The target is a bacterial plasmid stabilization protein.

Target sequence: MIQLVWTHTFARTARRFLKRTPHLRGEFEHTLRQLEEDPSHPKLRLHPLKGKLAGKHAVSLTYSHRIVLILALEDDQIILLDVGTHDQAYR

Starting minibinder: MKLTADQRKFMDAANKALAKDFKENVDIDLSEDEEIKKYAKLFKEQAKGYSDEVIERVMDKLFGDLPGDEFDEFKEAYEKAQ

The two are predicted to dock like this:
Amino acid sequence: MIQLVWTHTFARTARRFLKRTPHLRGEFEHTLRQLEEDPSHPKLRLHPLKGKLAGKHAVSLTYSHRIVLILALEDDQIILLDVGTHDQAYR
Amino acid sequence: MKLTADQRKFMDAANKALAKDFKENVDIDLSEDEEIKKYAKLFKEQAKGYSDEVIERVMDKLFGDLPGDEFDEFKEAYEKAQ
Repeated sequence: MIQLVWTHTFARTARRFLKRTPHLRGEFEHTLRQLEEDPSHPKLRLHPLKGKLAGKHAVSLTYSHRIVLILALEDDQIILLDVGTHDQAYR
Repeated sequence: MKLTADQRKFMDAANKALAKDFKENVDIDLSEDEEIKKYAKLFKEQAKGYSDEVIERVMDKLFGDLPGDEFDEFKEAYEKAQ
């Protein structure tokens, strides 16, 4: 069982995301549960990111939204960093 | 490097506290400054009874990959938290 680790950055972006798109609250919660159960599940489309986000990964929340994370699987953990649209730049 | 048992126990407690607070308060509108102070307070509440070495290692694990000054900002908020 993977433990999801929240960061203050993820909490901030998730709160903003759910306020803007409350109809996606169920999908958000479901995606987090899938990450805990099996991060390799095909529906998640786990993939590495490139460029400034090298070393990080993303999973699909919707066709236009993603969750950005770091895999720390040596500790059975996933560190959550951000949630938002594919077009958002992360600094 | 793997976390020790105490480091893992502290990290688990701090993570559970933030996740619970988020679920109970998802609709509350917080500024960035208010959010970091809230998390730092929750983190410090869970840190009671752990050594400074344990606390520092867990902070590094959770926040060491944050860009720029964000880790330093969290450390400052943690030190100020009651």

Every structure and effect described here comes from comparing computed models, and none is measured.

## Round 1: Y39V

Y39V is expected to reduce affinity. In the starting design, our first incumbent, Tyr39 of binder helix 2 rests against the target's His8. The shorter, branched valine may fit poorly here, but the variant cannot be placed reliably on the target, so the cause is uncertain.

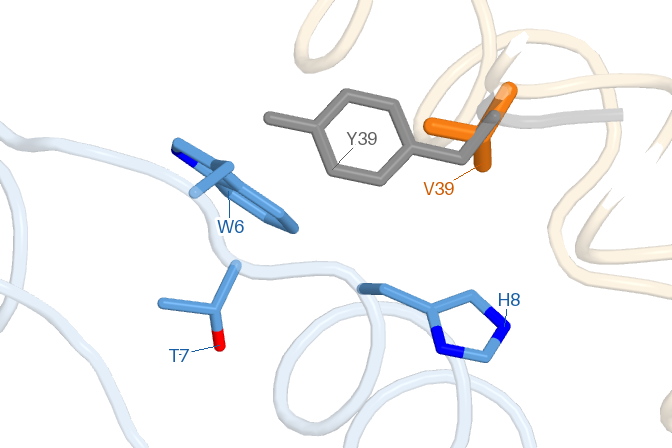
Y39V near target Trp6, Thr7 and His8, with the old side chain gray, the new one orange and target residues blue. Each close-up shows one of several predicted models, with close polar atoms joined by dashes; the text goes by what most predictions agree on, which may be fewer bonds.

## Round 2: L18K

With L18K, predicted affinity is about the same, and the incumbent stays. The binder's Leu18, in helix 1, touches target Trp6. Lysine keeps that contact and adds a hydrogen bond to the Trp6 backbone. Elsewhere, binder Asp65 gains hydrogen bonds to target Thr9, while binder Lys61 loses its salt bridge to target Asp75. These may cancel out.

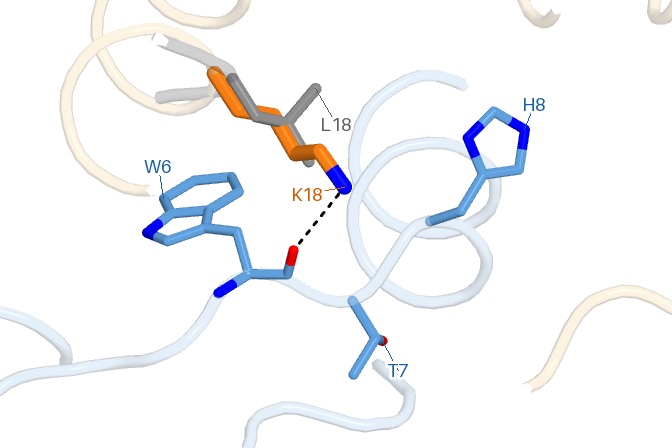
L18K beside target Trp6, Thr7 and His8.

## Round 3: N25F

N25F is expected to reduce affinity and is dropped. Binder Asn25, at the end of helix 1, hydrogen-bonds through its backbone to target Arg15. Phenylalanine has the same backbone atoms but might disturb the local shape; no dependable complex emerges to test that idea.

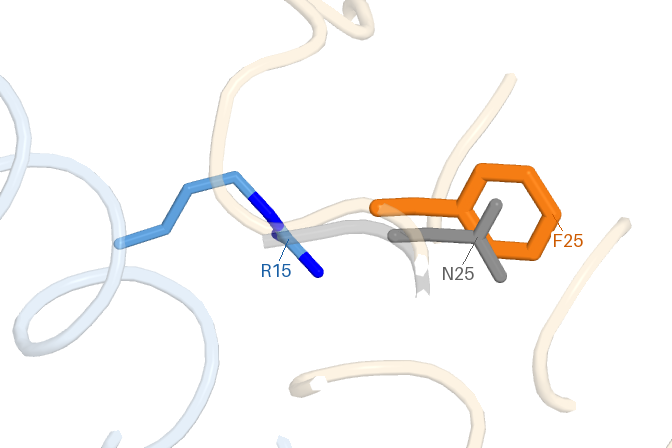
N25F with target Arg15.

## Round 4: K23W

K23W is expected to enhance affinity and becomes the incumbent. Lys23, in binder helix 1, has no consistent partner. Tryptophan lies against the target's Trp6, Arg25, Phe28 and Glu29, and binder Phe63 gains contact with target Thr7. The broad indole ring probably helps by covering aromatic surface and the carbon stems of charged side chains.

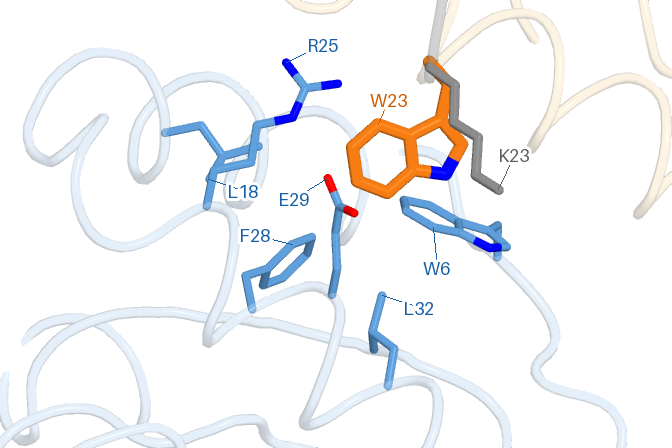
K23W among target Trp6, Leu18, Arg25, Phe28, Glu29 and Leu32.

## Round 5: L3M+K61Q

Little change in affinity is expected from L3M+K61Q, so the pair is set aside. In the binder's opening loop, Met3 keeps leucine's backbone hydrogen bond to target Asp75 and also nestles against it. In helix 3, Gln61 gives up lysine's salt bridge to Asp75 and only grazes target Thr7 and Ile79. That bridge seems dispensable, though new contacts, including binder Glu35 pairing with target Arg12, could mask its loss.

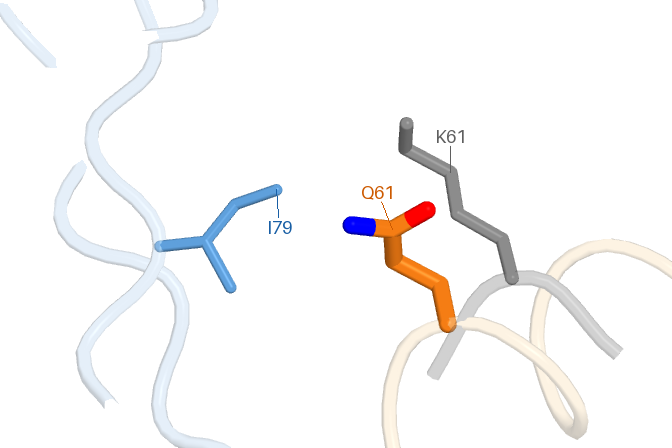
K61Q near target Ile79, with the old binder overlaid on the new pose.

## Round 6: L3M+E32Q

L3M+E32Q also leaves predicted affinity about level, and the incumbent holds. This time binder Met3 loses the backbone bond to target Asp75. Neutral Gln32, in binder helix 2, cannot keep glutamate's salt bridge to target Arg12. A new bridge between binder Arg8 and target Asp75 may compensate.

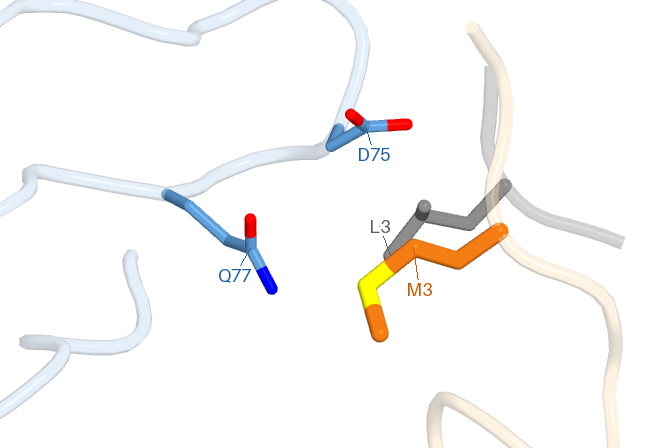
L3M beside target Asp75 and Gln77.

## Round 7: F22Y+E70K

F22Y+E70K is expected to reduce affinity sharply and is discarded. Phe22, in binder helix 1, sits among the target's Trp6, Ala11, Ala14, Arg15 and Leu18. Glu70, in helix 4, hydrogen-bonds to target Thr9 and pairs with Arg12. Tyrosine could force a hydroxyl into a largely nonpolar pocket, and lysine could repel the arginine. The variant has no reliable placement, and the two effects cannot be separated.

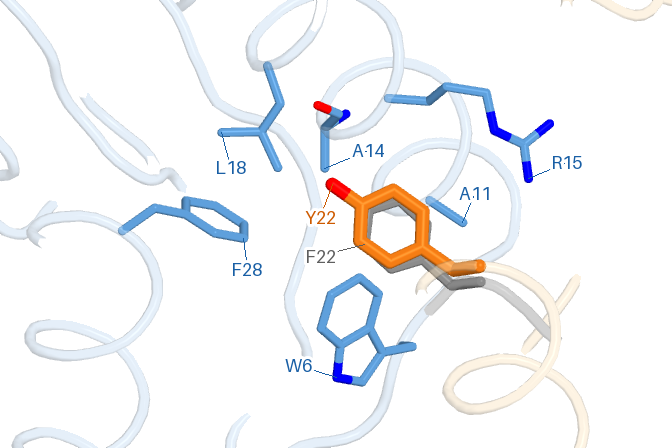
F22Y amid target Trp6, Ala11, Ala14, Arg15, Leu18 and Phe28.

## Round 8: A19I

A19I is expected to enhance affinity greatly, making it the new incumbent. Both residues touch target Trp6 from binder helix 1, but isoleucine offers the ring more nonpolar surface. The whole helix may seat better as a result: binder Arg8 gains a hydrogen bond to target Gln3, while binder Met11 and Leu18 meet target Val5 and Trp6, respectively.

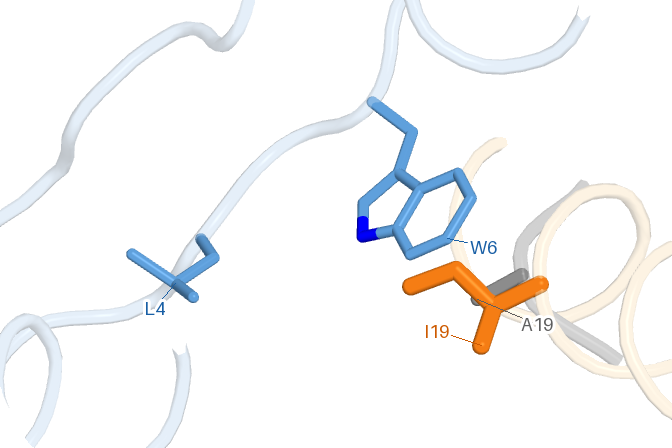
A19I next to target Leu4 and Trp6.

## Round 9: R8K+Y39P

For R8K+Y39P, affinity is expected to stay much the same, and neither change is kept. In binder helix 1, Lys8 retains arginine's hydrogen bond to the backbone of target Asp75 but loses target Gln3 and Gln77. Binder Pro39 scarcely reaches target His8, while binder Glu35 gains bonds to target His8 and Arg12. Proline usually strains helices, so this tolerance is surprising; at least in this pairing, position 39 can do without an aromatic ring.

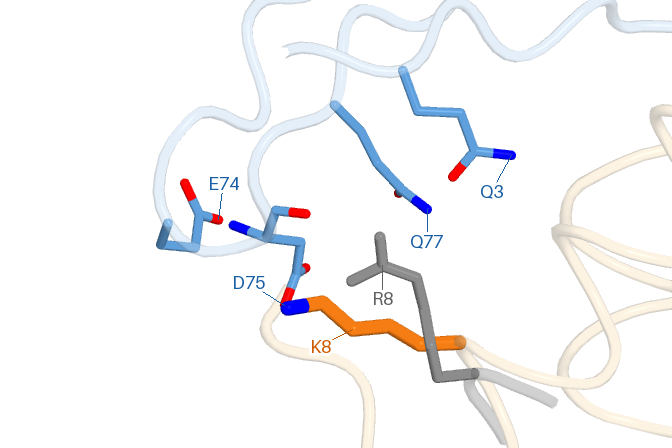
R8K near target Gln3, Glu74, Asp75 and Gln77.

## Round 10: F22N

F22N is expected to reduce affinity severely and is rejected. Binder Asn22 still touches target Trp6 and Arg15 but loses phenylalanine's contacts with Ala11, Ala14 and Leu18. A small polar amide probably leaves this nonpolar pocket underfilled.

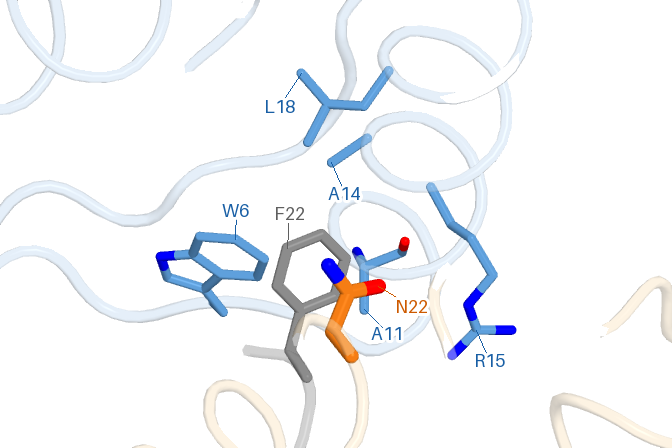
F22N among target Trp6, Ala11, Ala14, Arg15 and Leu18.

## Round 11: N15Y

A large reduction in affinity is expected from N15Y, so the incumbent remains. Asn15, in binder helix 1, hydrogen-bonds to the backbone of target Leu4 and Trp6 and lies against Val5. Tyrosine bonds instead to target Trp6 and Glu36, and the binder shifts, breaking the links from its Leu3 and Arg8 to target Asp75 and Gln3, respectively. Asparagine's compact amide can both donate and accept hydrogen bonds along a strand edge, an arrangement the bulky ring apparently cannot copy.

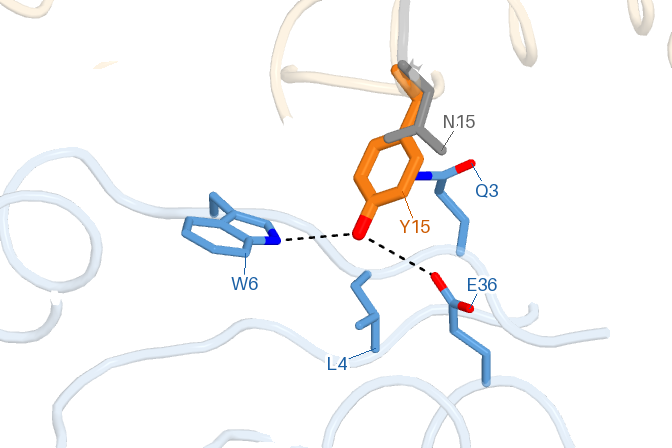
N15Y with target Gln3, Leu4, Trp6 and Glu36, the old binder overlaid on the new pose.

## Round 12: E35D

E35D is expected to leave affinity essentially unchanged and is not adopted. In binder helix 2, the shorter aspartate loses glutamate's snug contact with target Arg12 and Arg15 but preserves the salt bridge to Arg15. Charge may matter more than length here.

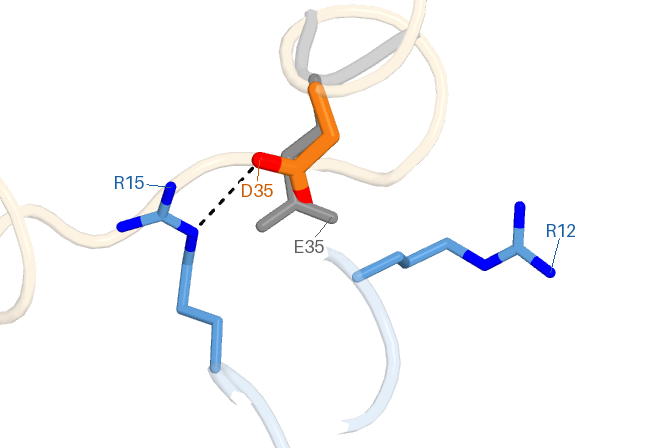
E35D beside target Arg12 and Arg15.

## Round 13: L3F+Y39W

Together, L3F+Y39W are expected to reduce affinity, and both are dropped. Binder Phe3 loses leucine's backbone bond and contact with target Asp75, merely brushing Gln77. Binder Trp39 keeps target His8 and adds Ala11. Either larger ring might fit awkwardly, and the added contact evidently does not offset the cost.

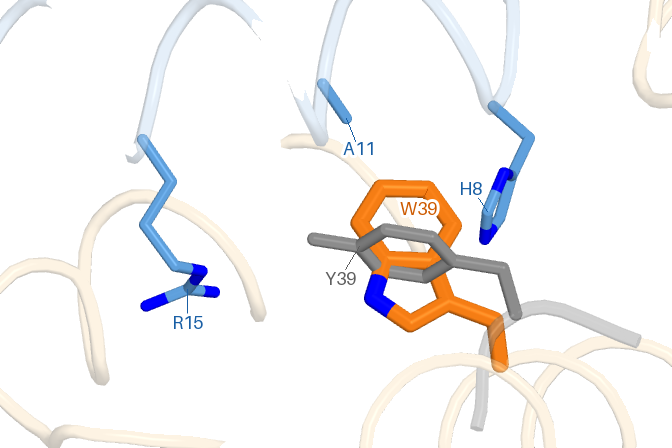
Y39W near target His8, Ala11 and Arg15.

## Round 14: D65N

D65N is expected to enhance affinity and takes over as incumbent. In the loop after binder helix 3, both residues make a backbone hydrogen bond to target Lys56 and touch target Ile70. The contacts therefore do not explain the gain, though a neutral amide may be easier than a charge to bury beside isoleucine.

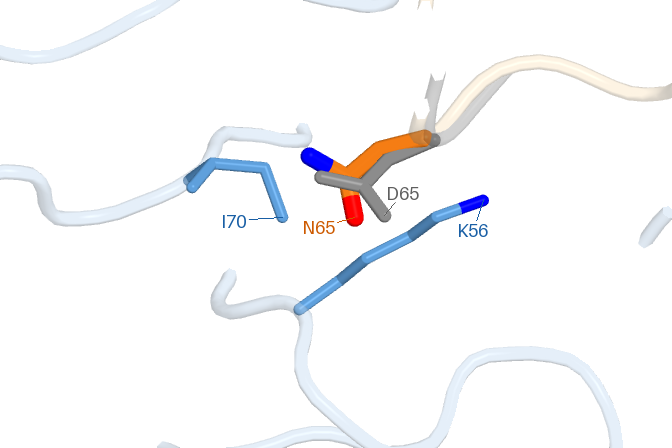
D65N with target Lys56 and Ile70.

## Round 15: F22K

F22K is expected to reduce affinity drastically, and the model finds no trustworthy arrangement. The binder keeps Phe22. Lysine would put a positive charge into the nonpolar pocket by target Trp6, close to Arg15. All the replacements tried here are more polar than phenylalanine, which suggests that the pocket prefers a hydrocarbon side chain.

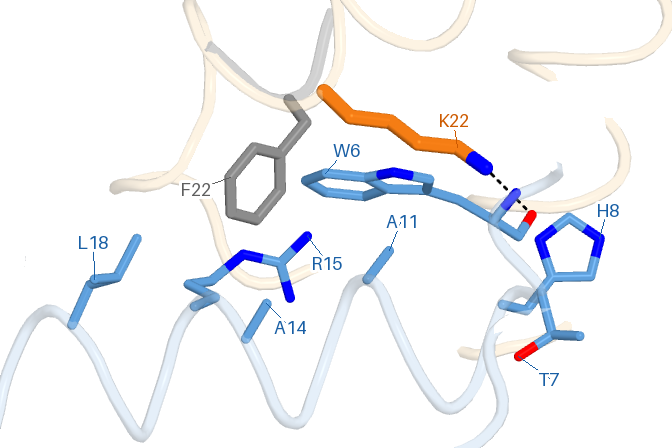
F22K near target Trp6, Thr7, His8, Ala11, Ala14, Arg15 and Leu18.

## Round 16: W23L

With W23L, affinity is expected to fall, so tryptophan stays. Binder Trp23 spans the target's Trp6, Leu18, Arg25, Phe28 and Glu29, whereas leucine holds none of them consistently. Being nonpolar seems insufficient here without the reach and flat face of the indole.

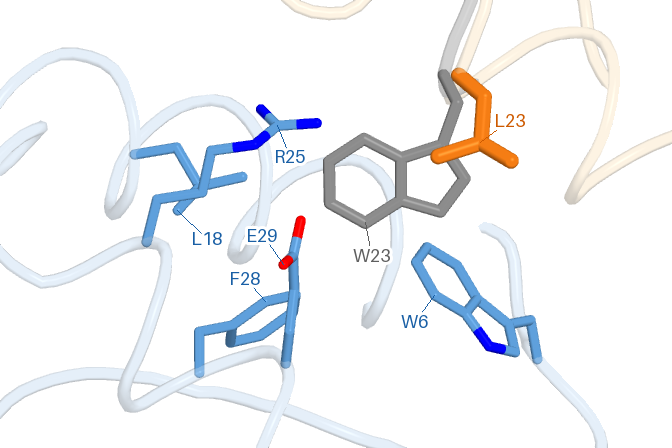
W23L facing target Trp6, Leu18, Arg25, Phe28 and Glu29.

## Round 17: D12R

D12R is expected to reduce affinity and is not kept. Asp12, in binder helix 1, hydrogen-bonds to target Gln3, which arginine hardly contacts. The short acceptor is probably better placed for that amide than a long, positively charged donor.

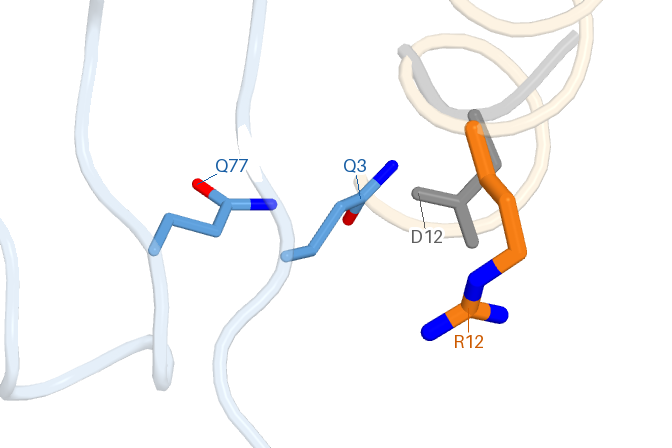
D12R near target Gln3 and Gln77.

## Round 18: L18I+I28K

L18I+I28K is expected to enhance affinity, and both changes enter the incumbent. Binder Ile18 loses leucine's contact with target Trp6, and binder loop residue 28 only skims target Arg15 before and after. The gains lie elsewhere: binder Leu30 meets target Arg15, and binder Tyr39 touches target Thr7 and hydrogen-bonds to the Trp6 backbone. The benefit may be indirect, and neither change can be credited alone.

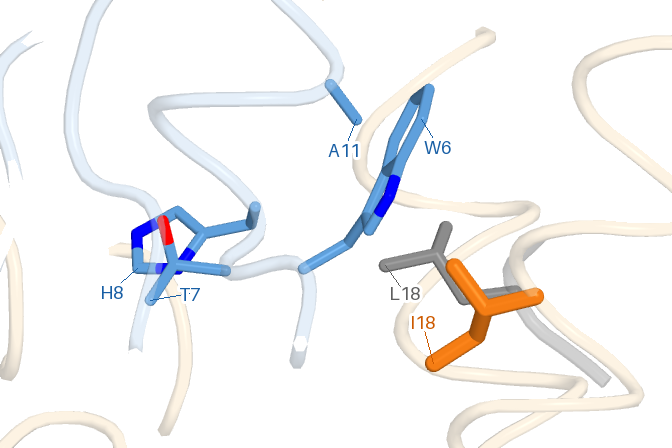
L18I beside target Trp6, Thr7, His8 and Ala11.

## Round 19: L3E

L3E is expected to reduce affinity strongly and is rejected. Binder Glu3 loses leucine's backbone bond and contact with target Asp75, and farther away binder Asp27 loses its salt bridge to target Arg25. Methionine forfeits the same backbone bond in round 6 without apparent cost, so repulsion between glutamate and target Asp75 is a more plausible cause.

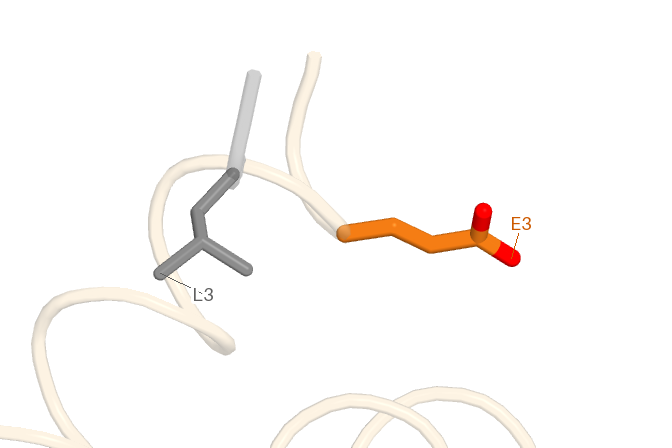
L3E, with the old binder overlaid on the new pose and no target residue near enough to draw.

## What the target wants

The best design carries L18I+A19I+K23W+I28K+D65N. It is expected to have much higher affinity than the starting design, and its interface is modelled with confidence.

Final sequence: MKLTADQRKFMDAANKAIIKDFWENVDKDLSEDEEIKKYAKLFKEQAKGYSDEVIERVMDKLFGNLPGDEFDEFKEAYEKAQ

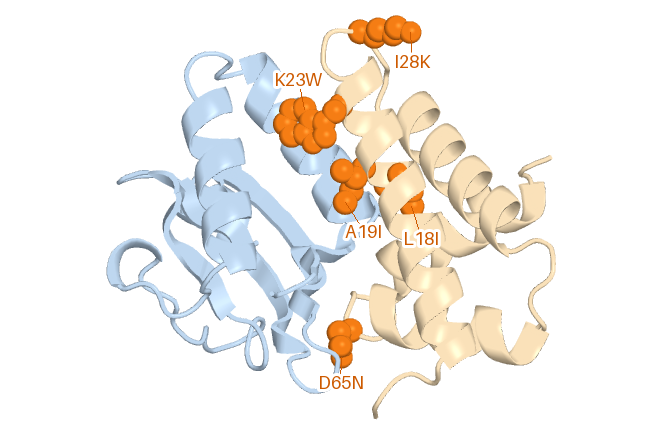
The final complex, with the target pale blue, the binder pale orange and side chains that differ from the start as orange spheres.

The predictions favor a nonpolar core on binder helix 1, gathered around target Trp6: isoleucine at 19, phenylalanine at 22 in the pocket by target Ala11 and Ala14, and tryptophan at 23 reaching target Phe28. Beside this core they favor short polar side chains, with binder Asn15 bonding to the target's strand backbone and Asp12 to target Gln3.

Around the edges, the models prefer binder Asn25, a neutral Asn65 by target Ile70, and leucine or methionine at position 3 by target Asp75. Binder Tyr39 suits target His8, although proline is tolerated alongside R8K, and Ile18 and Lys28 are supported only as a pair. Acidic binder residues complement the target's Arg12, Arg15, Arg16, Lys19 and Arg25, but some salt bridges appear replaceable.

On the binder, the predictions argue against polar residues at 22, a smaller side chain at 23, bulky rings at 15 or 25, valine at 39, arginine at 12 and a negative charge at 3.